How does a small helical protein hold on to a patch of greasy side chains bordered by charges? It must cover the nonpolar surface while leaving polar groups with either a partner or water. Here the patch belongs to the N-terminal domain of a bacterial resolvase, and the binder has 88 residues in three helices. Every structure and binding effect that follows comes from computation, with nothing measured at the bench.

Target: MFRAGLYARVSTDDQQTMPLQIRALREYTVRRGWMIALQVKEIGSGASERQLREKLLEAARRREIDVVLVWRLDRWGRSVADLLATLQELEHLGVGFVSLTEALDL

Starting binder: QSEEEREDYIELKRGRFRALESLFELIPEEYGVSPEEYRKYLDLFKELMKKFLSSDSPEEQREIIHSTSELLKAFLEEAEKKAAEAAQ

The predicted pose of the binder on its target:
């Protein structure tokens, strides 16, 4: 049974889409037969406001989750360097990462 | 139970690869890379993706994901260096 950490982030101007992100993440988790171990909601207007994302990274370091789920990659981070560094950390820890709206194009 | 676990691990690795592909596409948007440099890294990335999709081995898949992360790191570092050189 995989344990999922859900991360949803919206801007202060777009808070009413938060329930849509959460619903999509929870429906995906249910469809996979995974459990929701942690759900983090963050409201931010840009710069330095991913402090609650750190809760998921700490849960991964403590081996409390098996996968991180986000709606889109840009919900998780804003720069390529930040995204790559955190994805590499999750890879090192053996924790998966799934973004619901990106598809593999081959 | 073990077959369900295997399918879950395959899906996690595919999810990781999708994220790396999206990051690969963001580098030229963020740094403005030359077409020749983009093509070089794109060709290497596509080779890794083909190997990943054809692999049946969890250890091999993990190694390919790691190599892909390292490829993106190299691409990012080269793009940052060229952007810094152009800025002086």
């Amino acid at each position: 049974m995989f344990r999922a950490g859900l991360y949803a982030r919206v801007s202060t101007d777009d808070q009413q889409t938060m329930p849509l992100q959460i619903r999509a993440l929870r429906e995906y988790t249910v469809r996979r037969g995974w459990m929701i171990a942690l759900q983090v909601k963050e409201i931010g207007s840009g710069a330095s406001e991913r402090q609650l994302r750190e809760k998921l990274l700490e849960a991964a370091r403590r081996r409390e989750i098996d996968v991180v789920l986000v709606w889109r990659l840009d919900r998780w981070g804003r720069s390529v360097a930040d995204l790559l560094a955190t994805l590499q950390e999750l890879e090192h820890l053996g924790v998966g990462f799934v973004s619901l709206t990106e598809a593999l194009d081959l | 139970q073990s077959e369900e676990e295997r399918e879950d691990y395959i899906e996690l690795k595919r999810g990781r690869f999708r994220a790396l592909e999206s990051l690969f596409e963001l580098i030229p948007e963020e740094y403005g890379v030359s077409p020749e440099e983009y093509r070089k890294y794109l060709d290497l990335f596509k080779e890794l993706m083909k190997k990943f999709l054809s692999s049946d081995s969890p250890e091999e898949q993990r190694e390919i994901i790691h190599s892909t992360s390292e490829l993106l790191k190299a691409f990012l570092e080269e793009a940052e260096k060229k952007a810094a050189e152009a800025a002086q």

Mutations are always in the binder, and each variant is compared with the parent, the best design so far.

What happens with K46L/R62K?

Prediction: the effect is positive, and this variant becomes the parent. Binder position 46, in helix 2, stays clear of the target, while position 62, in helix 3, only grazes target Glu91 as either arginine or lysine. The contacts do not explain the gain.

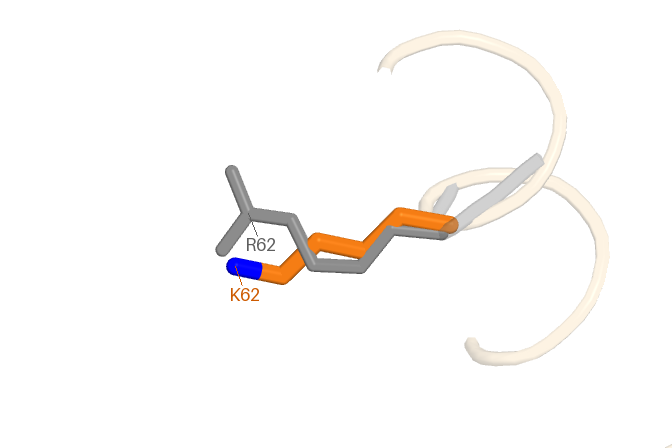
R62K has no target residue near enough to draw; close-ups show old side chains in gray, new ones in orange and target residues in blue. Dashes in these pictures mark polar contacts in a single prediction; the text counts only contacts that most of the models share.

How does L12F/S22K fare?

Prediction: it is tolerated, with no real change, so the parent stays. In helix 1, Phe12 takes over leucine's nonpolar seat among target Phe2, Trp34, Val67 and Gly96. Lys22 rests against target Leu73, which serine only brushed. Elsewhere, binder Glu5 gains contact with target Phe2 while binder Ile65 leaves target Glu91, perhaps an even trade.

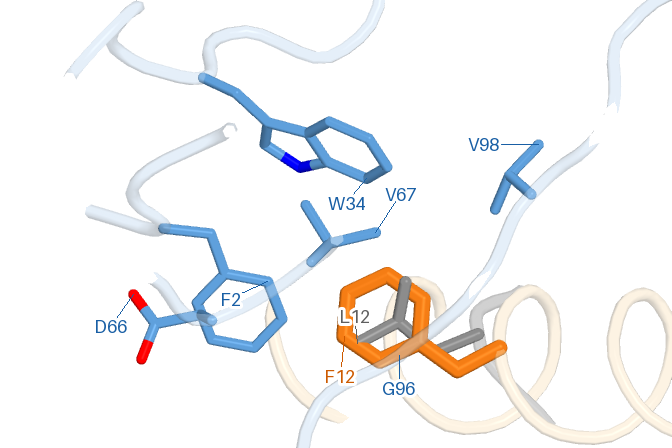
L12F among target Phe2, Trp34, Val67 and Gly96.

What about L12F/R18L?

Prediction: this pair is damaging and is dropped. Phe12 again keeps leucine's neighbours. Further along helix 1, Arg18 lay against the target's loop residues Ala103 and Leu104, whereas Leu18 meets Leu106 instead. Since L12F was tolerated with another partner, suspicion falls on losing the long, charged arginine, though that is an inference.

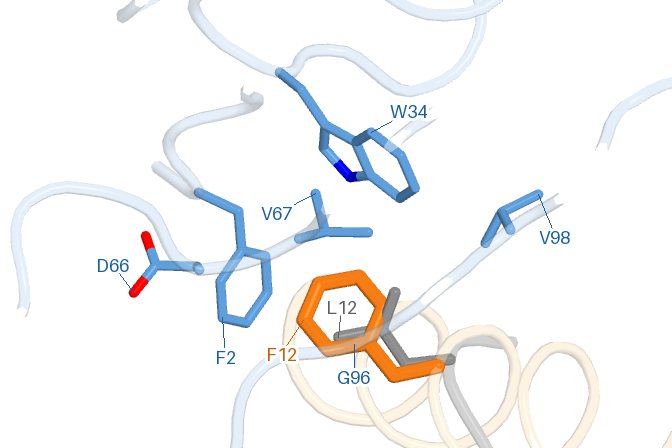
L12F beside target Phe2, Trp34 and Val67.

What does S22V/L72F do?

Prediction: the effect is strongly negative, and the variant is discarded. In the parent, Ser22 skims target Leu73 and Glu102, and Leu72 in helix 3 leans on target Leu84. The variant cannot be placed reliably, so its contacts are unknown. Branched valine may strain the helix, or the phenyl ring may crowd the interface.

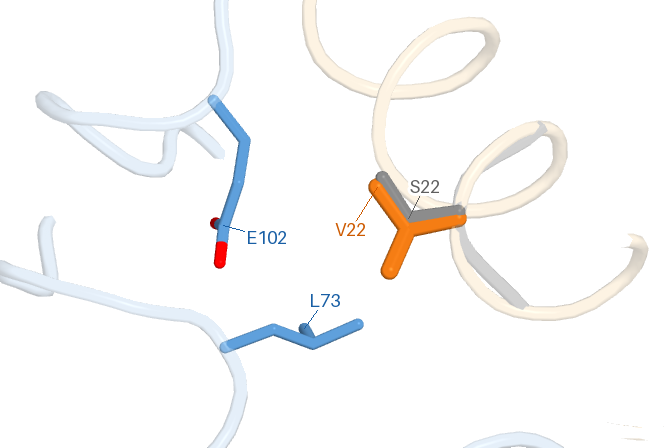
S22V near target Leu73 and Glu102.

And R18L/F52Y?

Prediction: the pair is tolerated, without displacing the parent. Leu18 gives up arginine's contacts with target Ala103 and Leu104, and binder Ile65 slips off target Glu91. Position 52, in helix 2, stays off the interface with either ring. Evidently losing Arg18 is not always costly, which tempers our earlier suspicion.

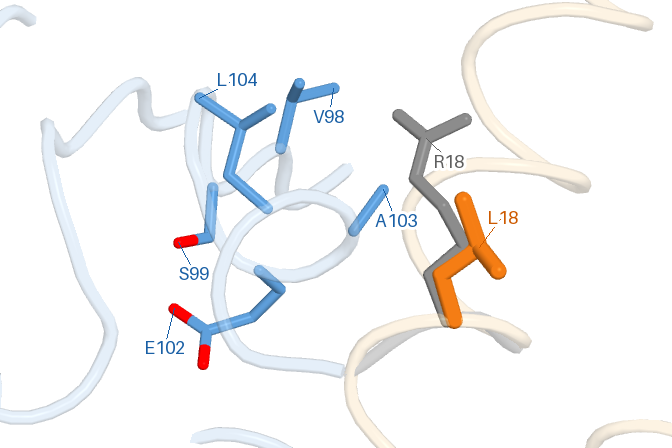
R18L beside target Glu102, Ala103 and Leu104.

Where does A19L/S22N/L76F lead?

Prediction: to a negative effect, so the parent stands. In helix 1, Leu19 keeps alanine's contact with target Phe97 and adds Glu102, which Asn22 just grazes. Phe76, in helix 3, covers target Val80 and Ala81 as leucine did. Binder Glu11 gains a salt bridge to target Arg32, but binder Leu12 loses target Trp34 and Gly96. The added bulk may be levering helix 1 out of place.

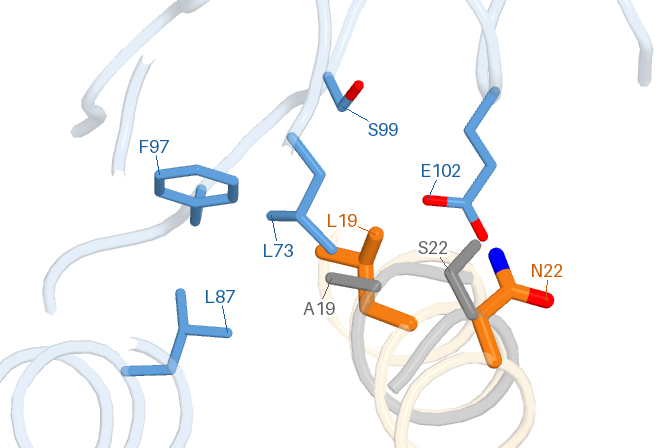
A19L/S22N with target Leu73, Leu87, Phe97 and Glu102.

What follows from E11Y/K62L?

Prediction: it is damaging and is set aside. Like the glutamate it replaces in helix 1, Tyr11 hydrogen-bonds to target Tyr28 and touches Arg32, and it also lies against Tyr28. Leu62 remains marginal to target Glu91. Both mutations remove a charge near an opposite one on the target, which may outweigh the extra contact.

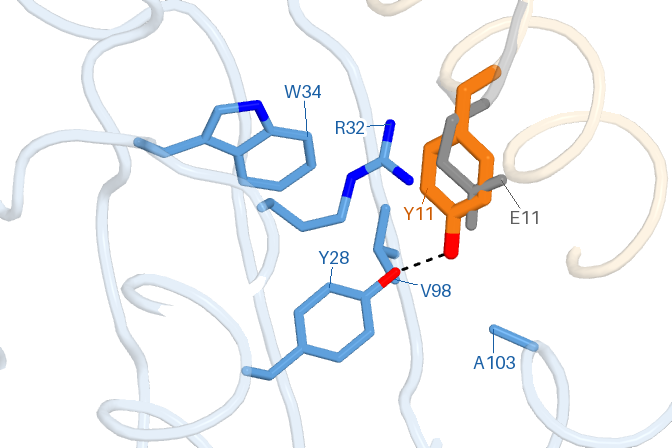
E11Y next to target Tyr28, Arg32 and Trp34.

How about R18E/E30G?

Prediction: the effect is strongly negative, and neither mutation is kept. Glu18 retains target Leu104, loses Ala103 and brings a negative charge near target Glu102. Gly30 forfeits both glutamate's contact with target Val80 and its hydrogen bond to that residue's backbone. Glycine also tends to loosen helices, so either mutation could be responsible.

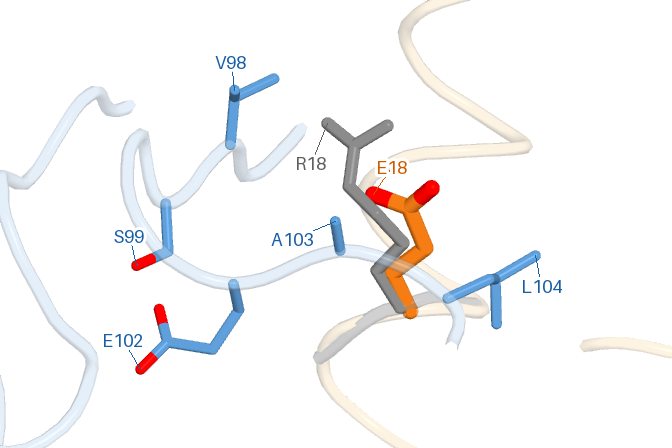
R18E facing target Glu102, Ala103 and Leu104.

What comes of L23V/P58L?

Prediction: it is advantageous, giving us a new parent. Leu23, in helix 1, pressed against target Leu83, Leu84 and Leu87; the smaller valine touches these only lightly, along with Leu73 and Val80. Binder Ala19 now reaches target Leu87, suggesting that the helix settles closer. Position 58 stays away from the target, but replacing proline could affect helix 3, so the credit cannot be assigned.

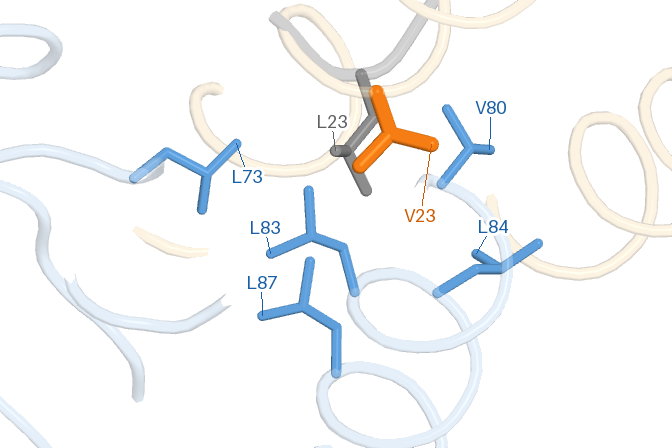
L23V among target Leu73, Val80, Leu83, Leu84 and Leu87.

What should we expect of L12M/A19Y/L72I?

Prediction: it is severely damaging and goes no further. Tyr19 keeps alanine's neighbours, target Leu87 and Phe97, reaches Leu73, Trp76 and Leu83, and hydrogen-bonds to Trp76, Thr86 and the Leu83 backbone. Ile72 still meets target Leu84. However, Met12 loses target Trp34, and the backbone hydrogen bond to target Phe97 shifts from binder Arg16 to Met12. Helix 3 also sheds contacts with target Gln88 and Ala81. The tyrosine may be gaining its partners by displacing the rest of the binder.

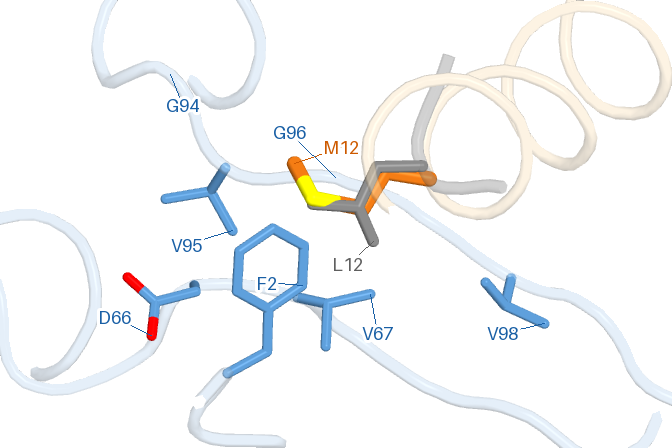
L12M beside target Phe2, Val67 and Gly96.

And L12M/R14S?

Prediction: the effect is negative, and we keep the parent. Met12 again holds target Phe2, Val67 and Gly96 but misses Trp34. Ser14, in helix 1, loses arginine's faint touch on target Leu106. The repeated loss of Trp34 suggests that slender methionine fills this site less well than leucine, although L12M is never tested alone.

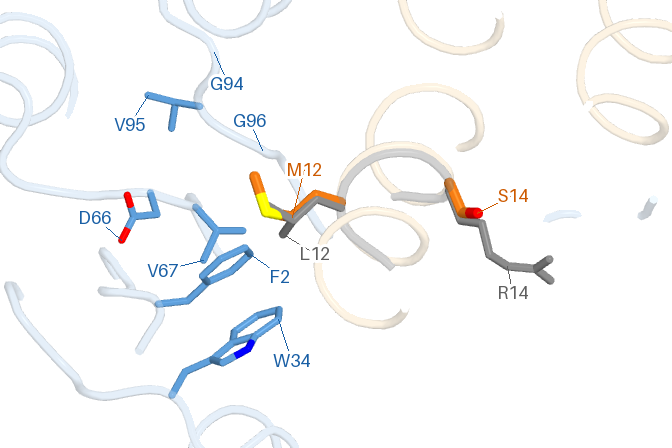
L12M/R14S, with target Phe2, Trp34, Val67 and Gly96.

What does R14H/K62L/L72H bring?

Prediction: a large negative effect, so it is abandoned. No dependable binding arrangement emerges. In the parent, Arg14 and Lys62 merely skim target Leu106 and Glu91, whereas Leu72 sits against target Leu84. Polar histidine is plausibly a poor partner for that leucine. Every variant altering position 72 has fared very badly, though each carried other mutations.

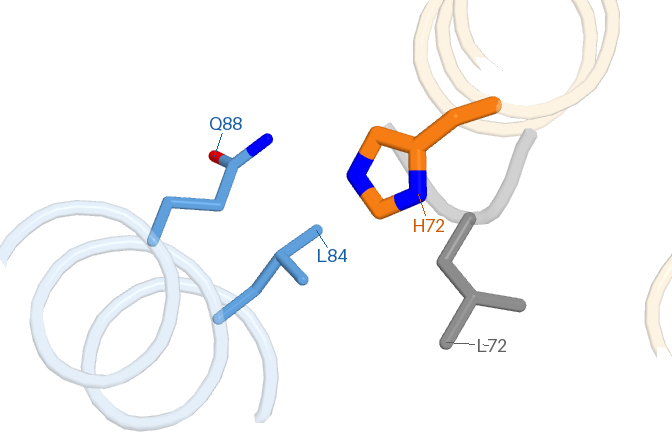
L72H near target Leu84 and Gln88, with the variant overlaid on the parent's pose.

How does L12F/R16M/S22K turn out?

Prediction: it is advantageous and becomes the parent. Phe12 keeps leucine's contacts, and Lys22 again settles on target Leu73. In helix 1, Arg16 lay against target Glu91 and made a backbone hydrogen bond to Phe97. Met16 preserves both and adds nonpolar contact with target Leu87, Leu90 and Phe97, as suits a flexible, uncharged side chain. L12F/S22K was neutral earlier, which points to methionine, but the parent has changed since then, so the comparison is imperfect.

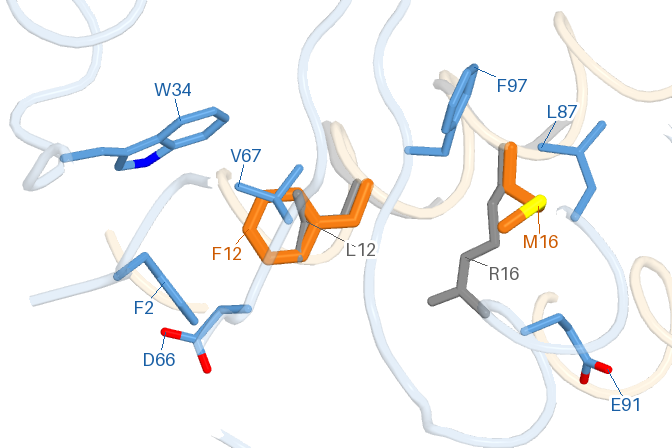
L12F/R16M with target Phe2, Trp34, Val67, Leu87, Glu91 and Phe97.

What of L53M/K62R?

Prediction: the effect is neutral, and the parent is retained. Leu53, in helix 2, touches target Leu104 and Leu106, and methionine lets both go. Arg62 brushes target Glu91 just as lysine did. This edge of the interface appears forgiving.

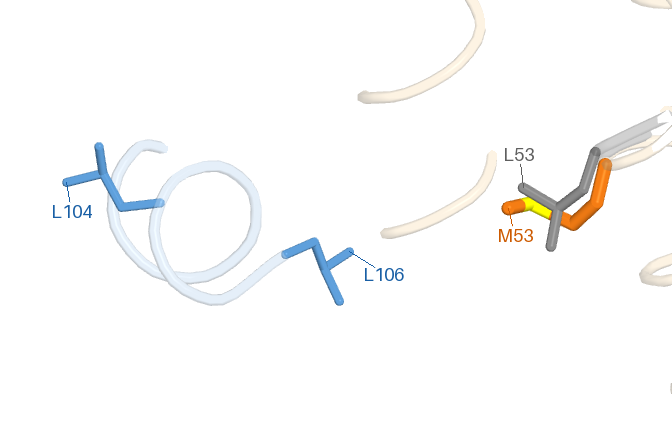
L53M near target Leu104 and Leu106.

What happens with E7W/K22I?

Prediction: it is tolerated but brings no gain, so it is not adopted. Trp7, early in helix 1, only skims target Arg32, as glutamate did. Ile22 keeps lysine's contact with target Leu73 and adds Glu102. Position 22 thus accepts a branched side chain here, hinting that L72F was the larger problem in S22V/L72F.

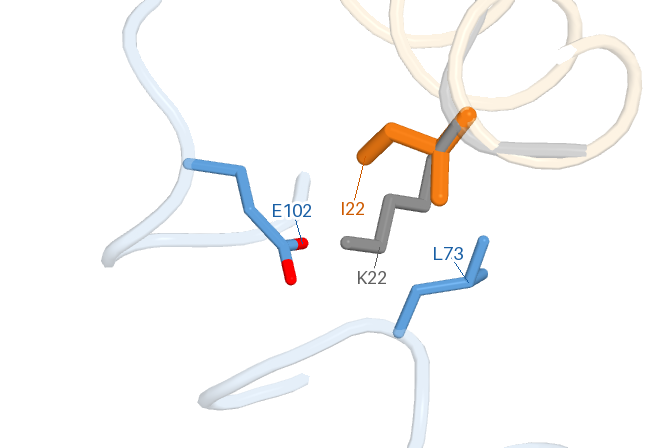
K22I beside target Leu73 and Glu102.

And Y9G/R18W?

Prediction: the effect is negative, leaving the parent in place. Gly9, in helix 1, loses tyrosine's contact with target Phe2. Trp18 exchanges arginine's contacts with target Glu102, Ala103 and Leu104 for Leu106, while binder Leu53 and Ile65 lose target Leu106 and Glu91, respectively. Both the missing aromatic contact and the rearranged loop contacts could contribute.

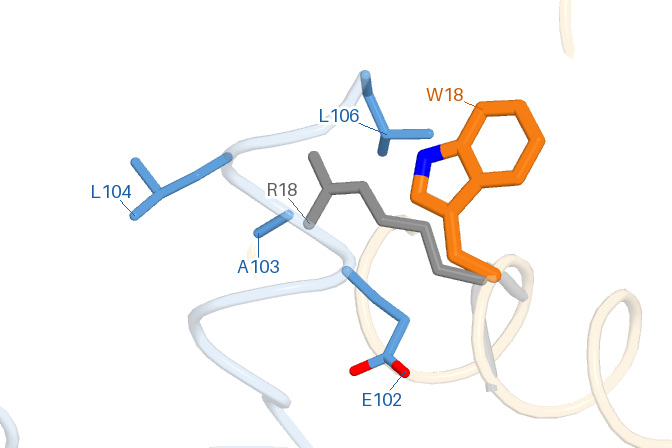
R18W with target Glu102, Ala103, Leu104 and Leu106.

The best design overall therefore carries L12F/R16M/S22K/L23V/K46L/P58L/R62K. Its predicted binding is far better than that of the start, and its interface is modelled with confidence.

Final binder: QSEEEREDYIEFKRGMFRALEKVFELIPEEYGVSPEEYRKYLDLFLELMKKFLSSDSLEEQKEIIHSTSELLKAFLEEAEKKAAEAAQ

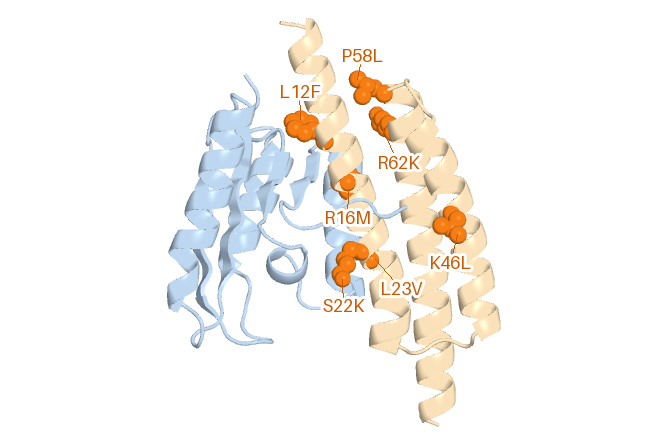
The final complex, with the target in pale blue, the binder in pale orange and the side chains that differ from the start as orange spheres.

So what does this target want? The predictions favor a nonpolar face on helix 1, with sizes matched to the surface: leucine or phenylalanine at binder position 12 against target Phe2, Trp34 and Val67, and methionine at 16 against target Leu87, Leu90 and Phe97. They favor small residues further along, alanine at 19 and valine at 23, while 22 accepts serine, lysine or isoleucine. On helix 3, the best design keeps Leu72 against target Leu84 and Leu76 against target Val80 and Ala81.

Around the rim, the favored design retains hydrogen bonds from binder Asp8, Glu11 and Glu30 to target Trp34, Tyr28 and the Val80 backbone, respectively, and from binder Ser69 and Glu70 to target Gln88. Binder Tyr9 stays against target Phe2, and Arg18 along the loop from target Glu102 to Leu104.

The predictions disfavor variants with bulk at binder position 19, methionine at 12, glycine at 9 or 30, glutamate or tryptophan at 18, or a replacement for Leu72. Because mutations always come in groups, these preferences remain inferences. Across the variants, added contacts count for little when the rest of the binder loses its seat.